The target is a DUF1643 domain-containing protein from Pseudomonadota.

Target sequence: MDYNIEIYETDEYNQCRFALGNIALENITNSTLFVFGINPSTADDQKPDHTIKKVIGFAEHNSYSSFVMFNVYPLRETYPYKLPPEMNDDIFNQNLNVIKEILSDINNPHILLAYGKLINSRNYLRPCLNQIYREIQNLNQDIKWLRIGPMLVCGHPRHPLYAPYRYKLEEIDMDRYLSNDTNN

Starting minibinder: SAEELAELQAQYDALRKEMKQYVAATGDPEIKEVYRQIRVYMWRNEYDPAVLAELRAEFDRLKAEQ

In silico complex, binder last:
Amino acid sequence: MDYNIEIYETDEYNQCRFALGNIALENITNSTLFVFGINPSTADDQKPDHTIKKVIGFAEHNSYSSFVMFNVYPLRETYPYKLPPEMNDDIFNQNLNVIKEILSDINNPHILLAYGKLINSRNYLRPCLNQIYREIQNLNQDIKWLRIGPMLVCGHPRHPLYAPYRYKLEEIDMDRYLSNDTNN
Amino acid sequence: SAEELAELQAQYDALRKEMKQYVAATGDPEIKEVYRQIRVYMWRNEYDPAVLAELRAEFDRLKAEQ
Repeated sequence: MDYNIEIYETDEYNQCRFALGNIALENITNSTLFVFGINPSTADDQKPDHTIKKVIGFAEHNSYSSFVMFNVYPLRETYPYKLPPEMNDDIFNQNLNVIKEILSDINNPHILLAYGKLINSRNYLRPCLNQIYREIQNLNQDIKWLRIGPMLVCGHPRHPLYAPYRYKLEEIDMDRYLSNDTNN
Repeated sequence: SAEELAELQAQYDALRKEMKQYVAATGDPEIKEVYRQIRVYMWRNEYDPAVLAELRAEFDRLKAEQ
């Protein structure tokens, strides 16, 4: 699929990226793969980064025709360990509102969790994911939550960057996943 | 009031849906920009009757140019 970006949602100074997709909002189909990374890096509407190239590759290998990339936290930072130690509620709430708006008219979204162990980079990232999950579950009853191949040993879904394309997208038991995460 | 805010939010959402339908039908780039603008206001939780009136007027003007 070509890098023809039709969804590119950022804040005013492009310090946050809320959404990036190669399909217009009005044209989203059942063949669109939605993806959650941890936070945006350098990809914009002109150039993908390495993570986005891998997301496209996994979407293609699993018969998706388009993608929409979201993140658990919207602040651009190449190294998630350098994210601020405290959450900014305002940018997170804008991120959540963008996600909810885009998914509000989607009956059966296929949603890939692709953040890997990076979810542990800051204490607020797991609570952010849990809130996003609850809000999306309130929008739709037939969500397919997906992972790349087996779960990591740490219990989180795999990041695409070093994953081989022979791994298929597989459904996650979200109740079990989130229950195990809160027990730790 | 909370009731006035809820009504204003519903008016924004109704206008957004009208714009979405028109964009889907025509692909008009100027209307796509107004549609983007209303969506940004809504994401930021910024609801203002004067802004809504301006967005409605601009949308209606652009439709008339078609």

All structures and effects described here are computed, not measured in experiments.

What does the binder mutation R39->L do? R39, on the second helix, forms salt bridges with the target's E9 and E101 and rests against L25 and E101. The mutation is predicted to destabilize the complex, and the variant has no reliable placement. Leucine could suit L25, but it probably cannot make up for the positive charge lost between the glutamates.

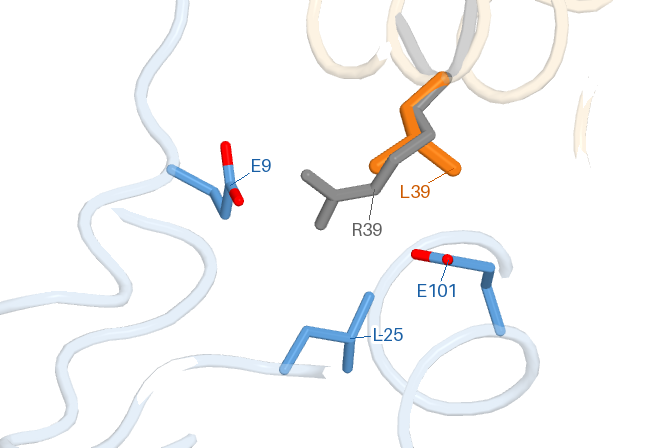
R39->L on the earlier design's pose, with the old side chain gray, the new one orange and target residues E9, L25 and E101 blue. The close-ups each come from a single predicted structure, whose polar contacts are dashed; the discussion ignores those that don't recur across predictions.

How does V23->A/R39->H fare? V23, on the binder's first helix, leans on the target's E26, while R39 bridges E9 and E101. The modelled interface deteriorates, leaving the binding mode uncertain. Histidine is shorter than arginine and mostly uncharged, a likely handicap here, though the smaller residue at 23 may contribute too.

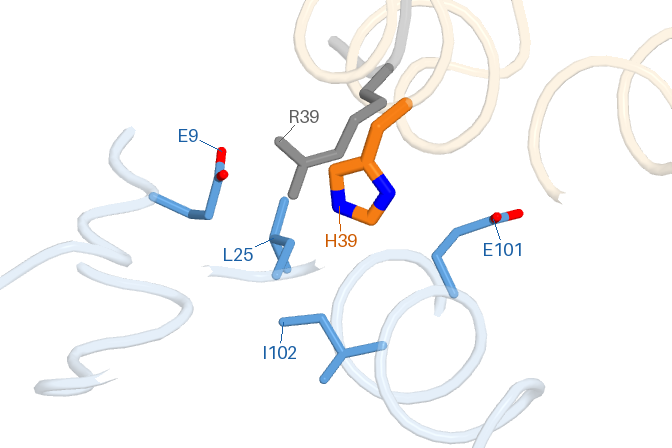
R39->H with target residues E9, L25, E101 and I102.

What about Q21->R/Y22->E? Both positions lie on the first helix, and neither has steady contact with the target. Predicted affinity stays about level. The new side chains make no lasting contact either, which may explain the indifference. The starting design remains the best so far.

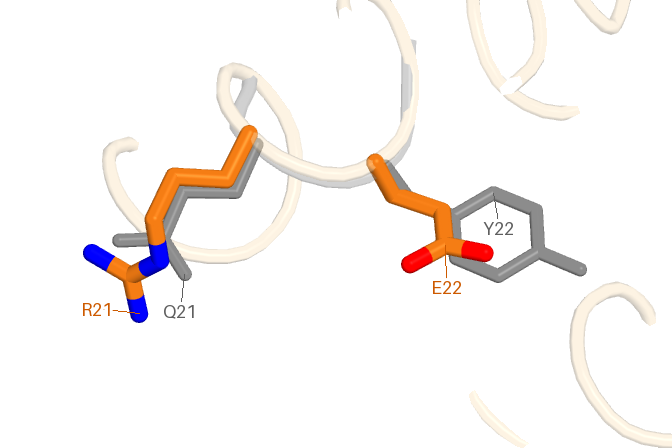
Q21->R/Y22->E, with no target residue close enough to draw.

What happens with R16->K/A24->F? On the first helix, R16 forms a salt bridge with the target's E101, and A24 sits against E26. This variant comes out behind in the prediction, without a dependable pose. Lysine keeps the charge but has less reach, and phenylalanine may crowd E26. Either could be responsible.

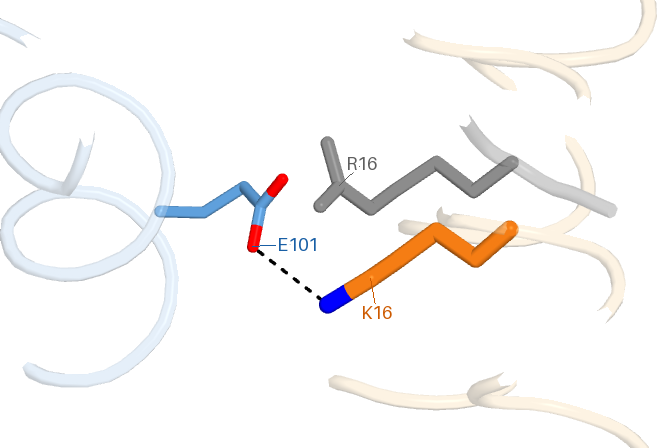
R16->K with target residue E101.

How does R36->Q change things? R36 is on the second helix and has no steady partner on the target. The modelled interface improves greatly, making this the best design so far. Q36 hydrogen-bonds to the target's E9, while the binder's V23 loses its packing on E26, and Y35 and R39 lose theirs on L25. Glutamine's neutral amide may simply be better placed to meet E9 than the longer arginine was.

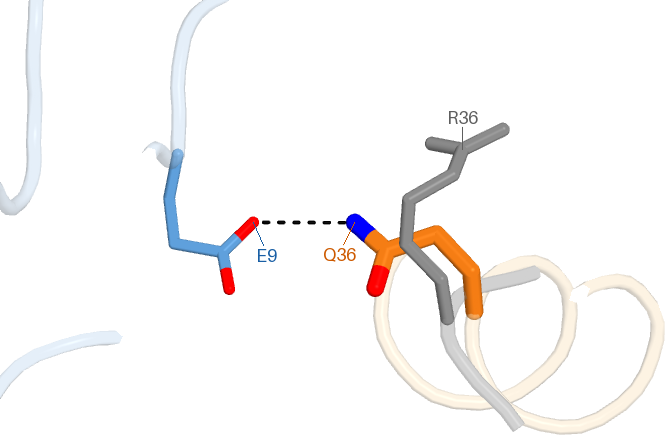
R36->Q with target residue E9.

With Q36 carried forward, what does Q36->N/R39->H do? Both original residues engage the target's E9, and R39 also pairs with E101. Predicted affinity falls sharply, and no clear binding arrangement emerges. Asparagine is glutamine minus one carbon, and histidine is shorter than arginine, so both may fall short of E9. Their effects cannot be separated.

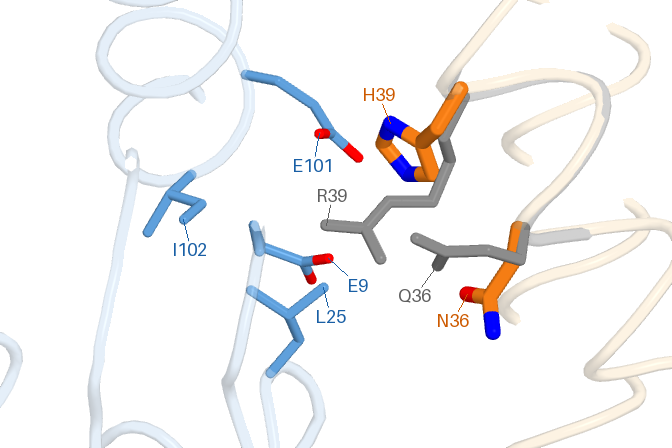
Q36->N/R39->H on the earlier pose, with target residues E9, L25, E101 and I102.

What is the effect of R16->Y/R44->Y? In the best design so far, R16 both packs against and pairs with the target's E101, and R44, on the second helix, lies against Q94. The mutations are predicted to be very harmful, and the binder's position becomes uncertain. Stiff, uncharged rings are plausibly poor substitutes for flexible, positive side chains beside this acidic surface.

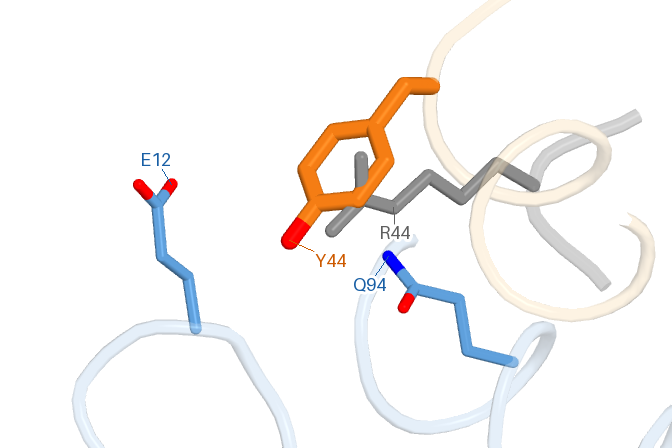
R44->Y on the earlier pose, with target residues E12 and Q94.

How does the prediction respond to Q21->R/Y35->F? Q21 has no steady target contact, and Y35, on the second helix, now only grazes L25 and E101. The pair comes out ahead and joins Q36 in the best design so far. R21 stays clear of the target, while F35 packs against L25. Removing tyrosine's hydroxyl may let the ring settle against that hydrophobic leucine, although neither mutation is tested alone.

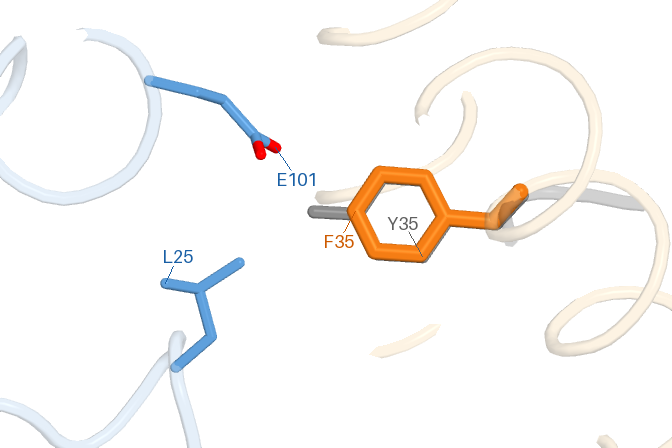
Y35->F with target residues L25 and E101.

What does R39->E do? R39 still bridges the target's E9 and E101 and packs against the latter. The mutation is predicted to destabilize the complex severely, and the model offers no trustworthy pose. A negative charge between these glutamates probably turns attraction into repulsion.

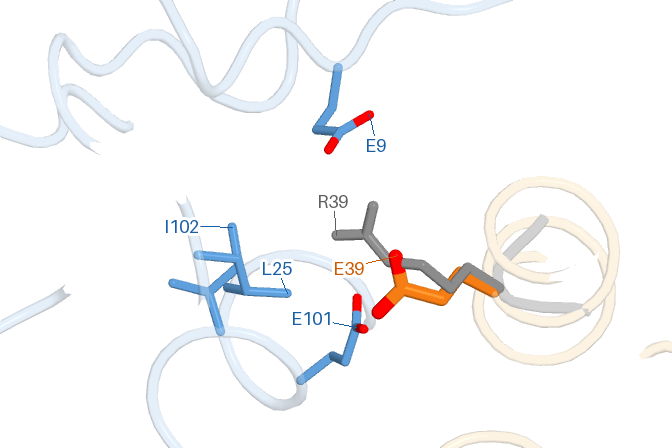
R39->E on the earlier pose, with target residues E9, L25, E101 and I102.

Where does A24->E/R44->H lead? The binder's A24 touches the target's E26, and R44 touches Q94. The modelled interface deteriorates badly, with no convincing placement for the binder. E24 would set one acid beside another, and H44 gives up arginine's length and dependable charge. One or both could explain the drop.

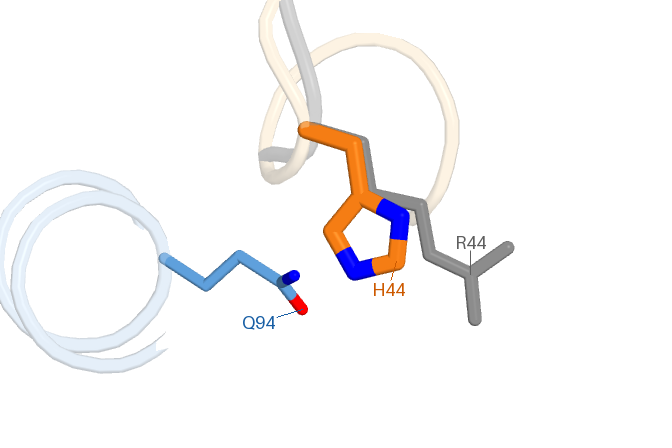
R44->H on the earlier pose, with target residue Q94.

What comes of A24->L/R39->K? A24 fits against the target's E26, and R39 spans E9 and E101. Predicted affinity drops steeply, and the pose is unresolved. Lysine retains the charge but lacks arginine's broad, forked tip, which can serve more than one carboxylate. Leucine may also be too bulky at 24, so this trial cannot establish that lysine alone is the problem.

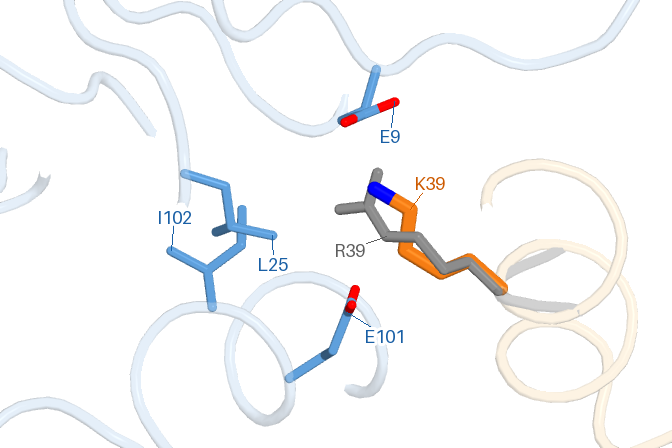
R39->K on the earlier pose, with target residues E9, L25, E101 and I102.

How about R39->H/R44->E? These second-helix arginines contact the target's E9 and E101, and its Q94, respectively. The variant comes out far behind in the prediction and cannot be placed with confidence. Losing positive charge while adding an acid probably makes the helix a poorer match for the glutamates opposite.

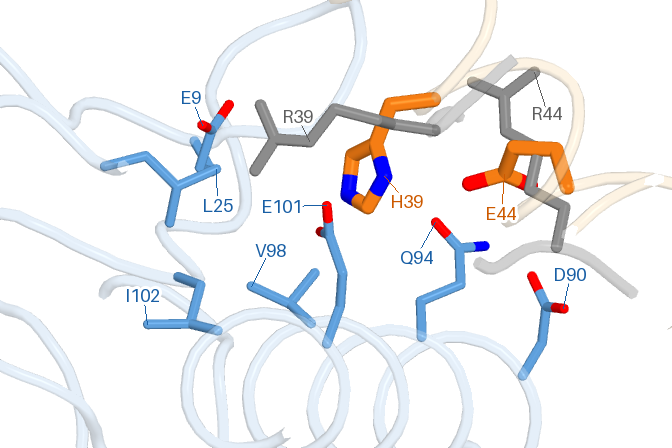
R39->H/R44->E on the earlier pose, with nearby target residues including E9, D90, Q94 and E101.

What follows from R16->A/F35->L? R16 pairs with the target's E101, and F35 rests on L25. Together the mutations are predicted to be strongly harmful, and no reliable complex takes shape. Alanine cannot form the salt bridge, and leucine offers less surface than an aromatic ring, so the loss may come from either helix.

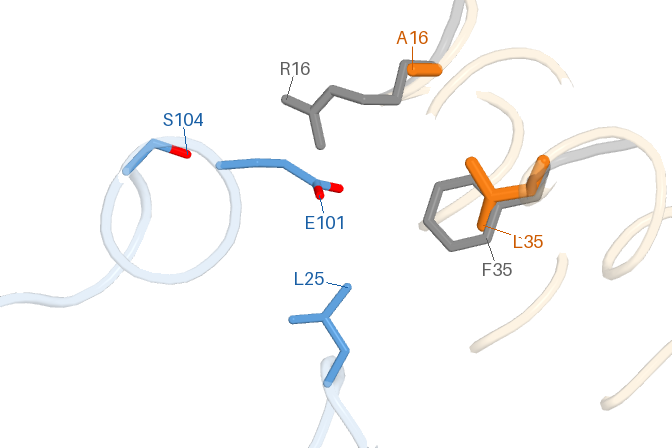
R16->A/F35->L on the earlier pose, with target residues L25, E101 and S104.

What does A64->R do? A64 lies on the binder's third helix, with no steady target contact. The mutation is predicted to be harmless but brings no gain, so it is not kept. R64 finds no partner either, suggesting that positive charge does little this far from the target's acids.

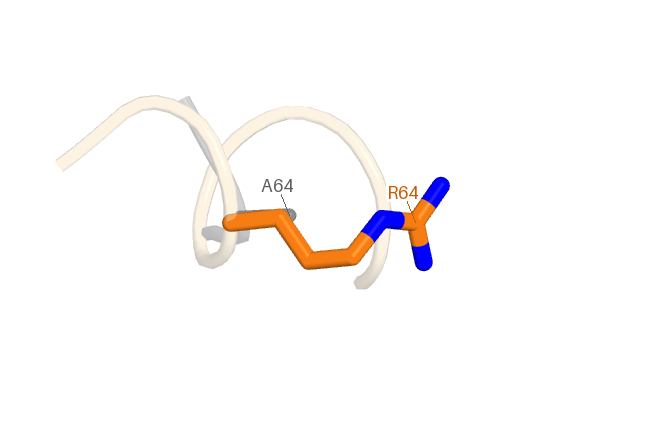
A64->R, with no target residue close enough to draw.

How does W43->H play out? On the second helix, W43 packs against the target's E9, N97 and V98, and hydrogen-bonds to E101 and, through a backbone interaction, to N97. Predicted affinity falls. H43 keeps those hydrogen bonds and the V98 contact but no longer packs on E9 or N97. Elsewhere, the binder's Q36 lets go of E9 and R44 of Q94, while R16 gains a salt bridge to the target's D105, and K20 and V23 meet its E26. Histidine seems to reproduce tryptophan's polar role without covering enough surface to hold the same arrangement.

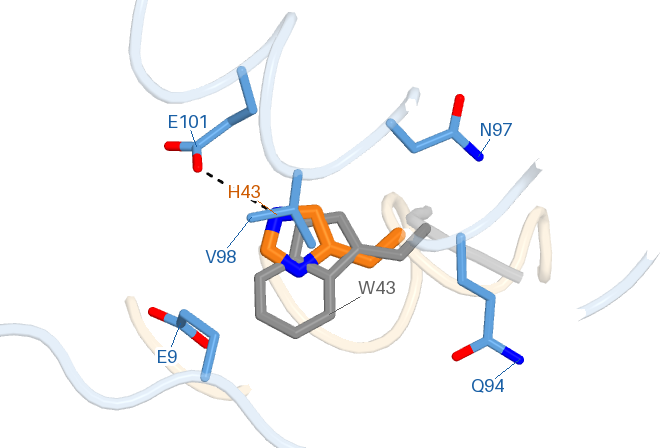
W43->H with target residues E9, Q94, N97, V98 and E101.

What do we get from D28->S/D60->E? D28 sits in a binder loop and D60 on the third helix, and neither touches the target steadily. The pair is predicted to stabilize the complex and is kept. S28 and E60 make no steady target contact either, so the contacts do not explain the gain.

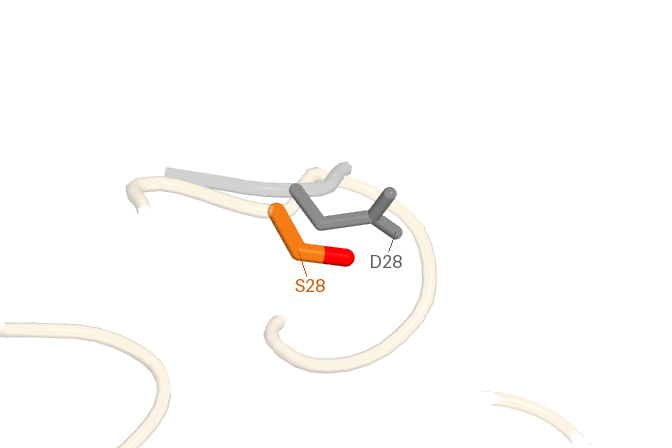
D28->S, with no target residue close enough to draw.

The best design overall carries Q21->R/D28->S/Y35->F/R36->Q/D60->E. It comes out far ahead of the start in the prediction, and its interface is modelled with confidence.

Final sequence: SAEELAELQAQYDALRKEMKRYVAATGSPEIKEVFQQIRVYMWRNEYDPAVLAELRAEFERLKAEQ

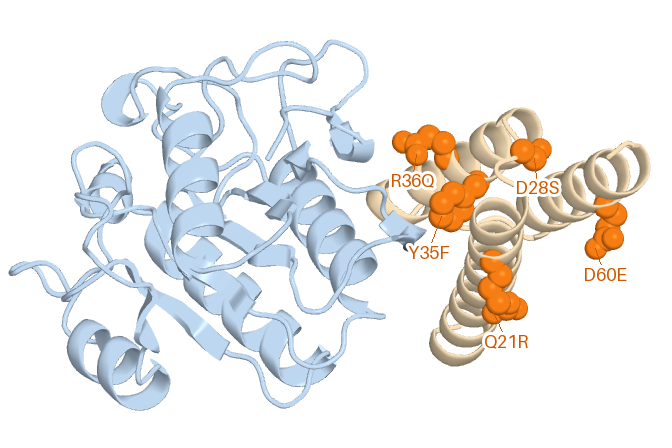
The whole final complex, with the target pale blue, the binder pale orange and side chains that differ from the start as orange spheres.

So what does this target want from a binder? The predictions favor well-placed positive charges facing its acidic residues. On the binder, that means R39 between the target's E9 and E101, R16 against E101, and K20 pairing with D105 while touching L25. The evidence is strongest for R39, where both leucine and glutamate lose ground as single mutations. K20 is never varied.

Around those charges, the predictions favor a neutral hydrogen-bond donor at binder position 36, where glutamine meets the target's E9, and a large aromatic side chain at 43, where tryptophan covers E9, N97 and V98 and bonds to E101. Support is less direct for the binder's F35 against L25, its small A24 against E26 and its long R44 against Q94, since these positions only ever change alongside others.

The predictions argue against removing or reversing the charge at 39 and against shrinking the ring at 43. More tentatively, they disfavor replacing the arginines at 16 and 44 or putting bulky or acidic side chains at 24.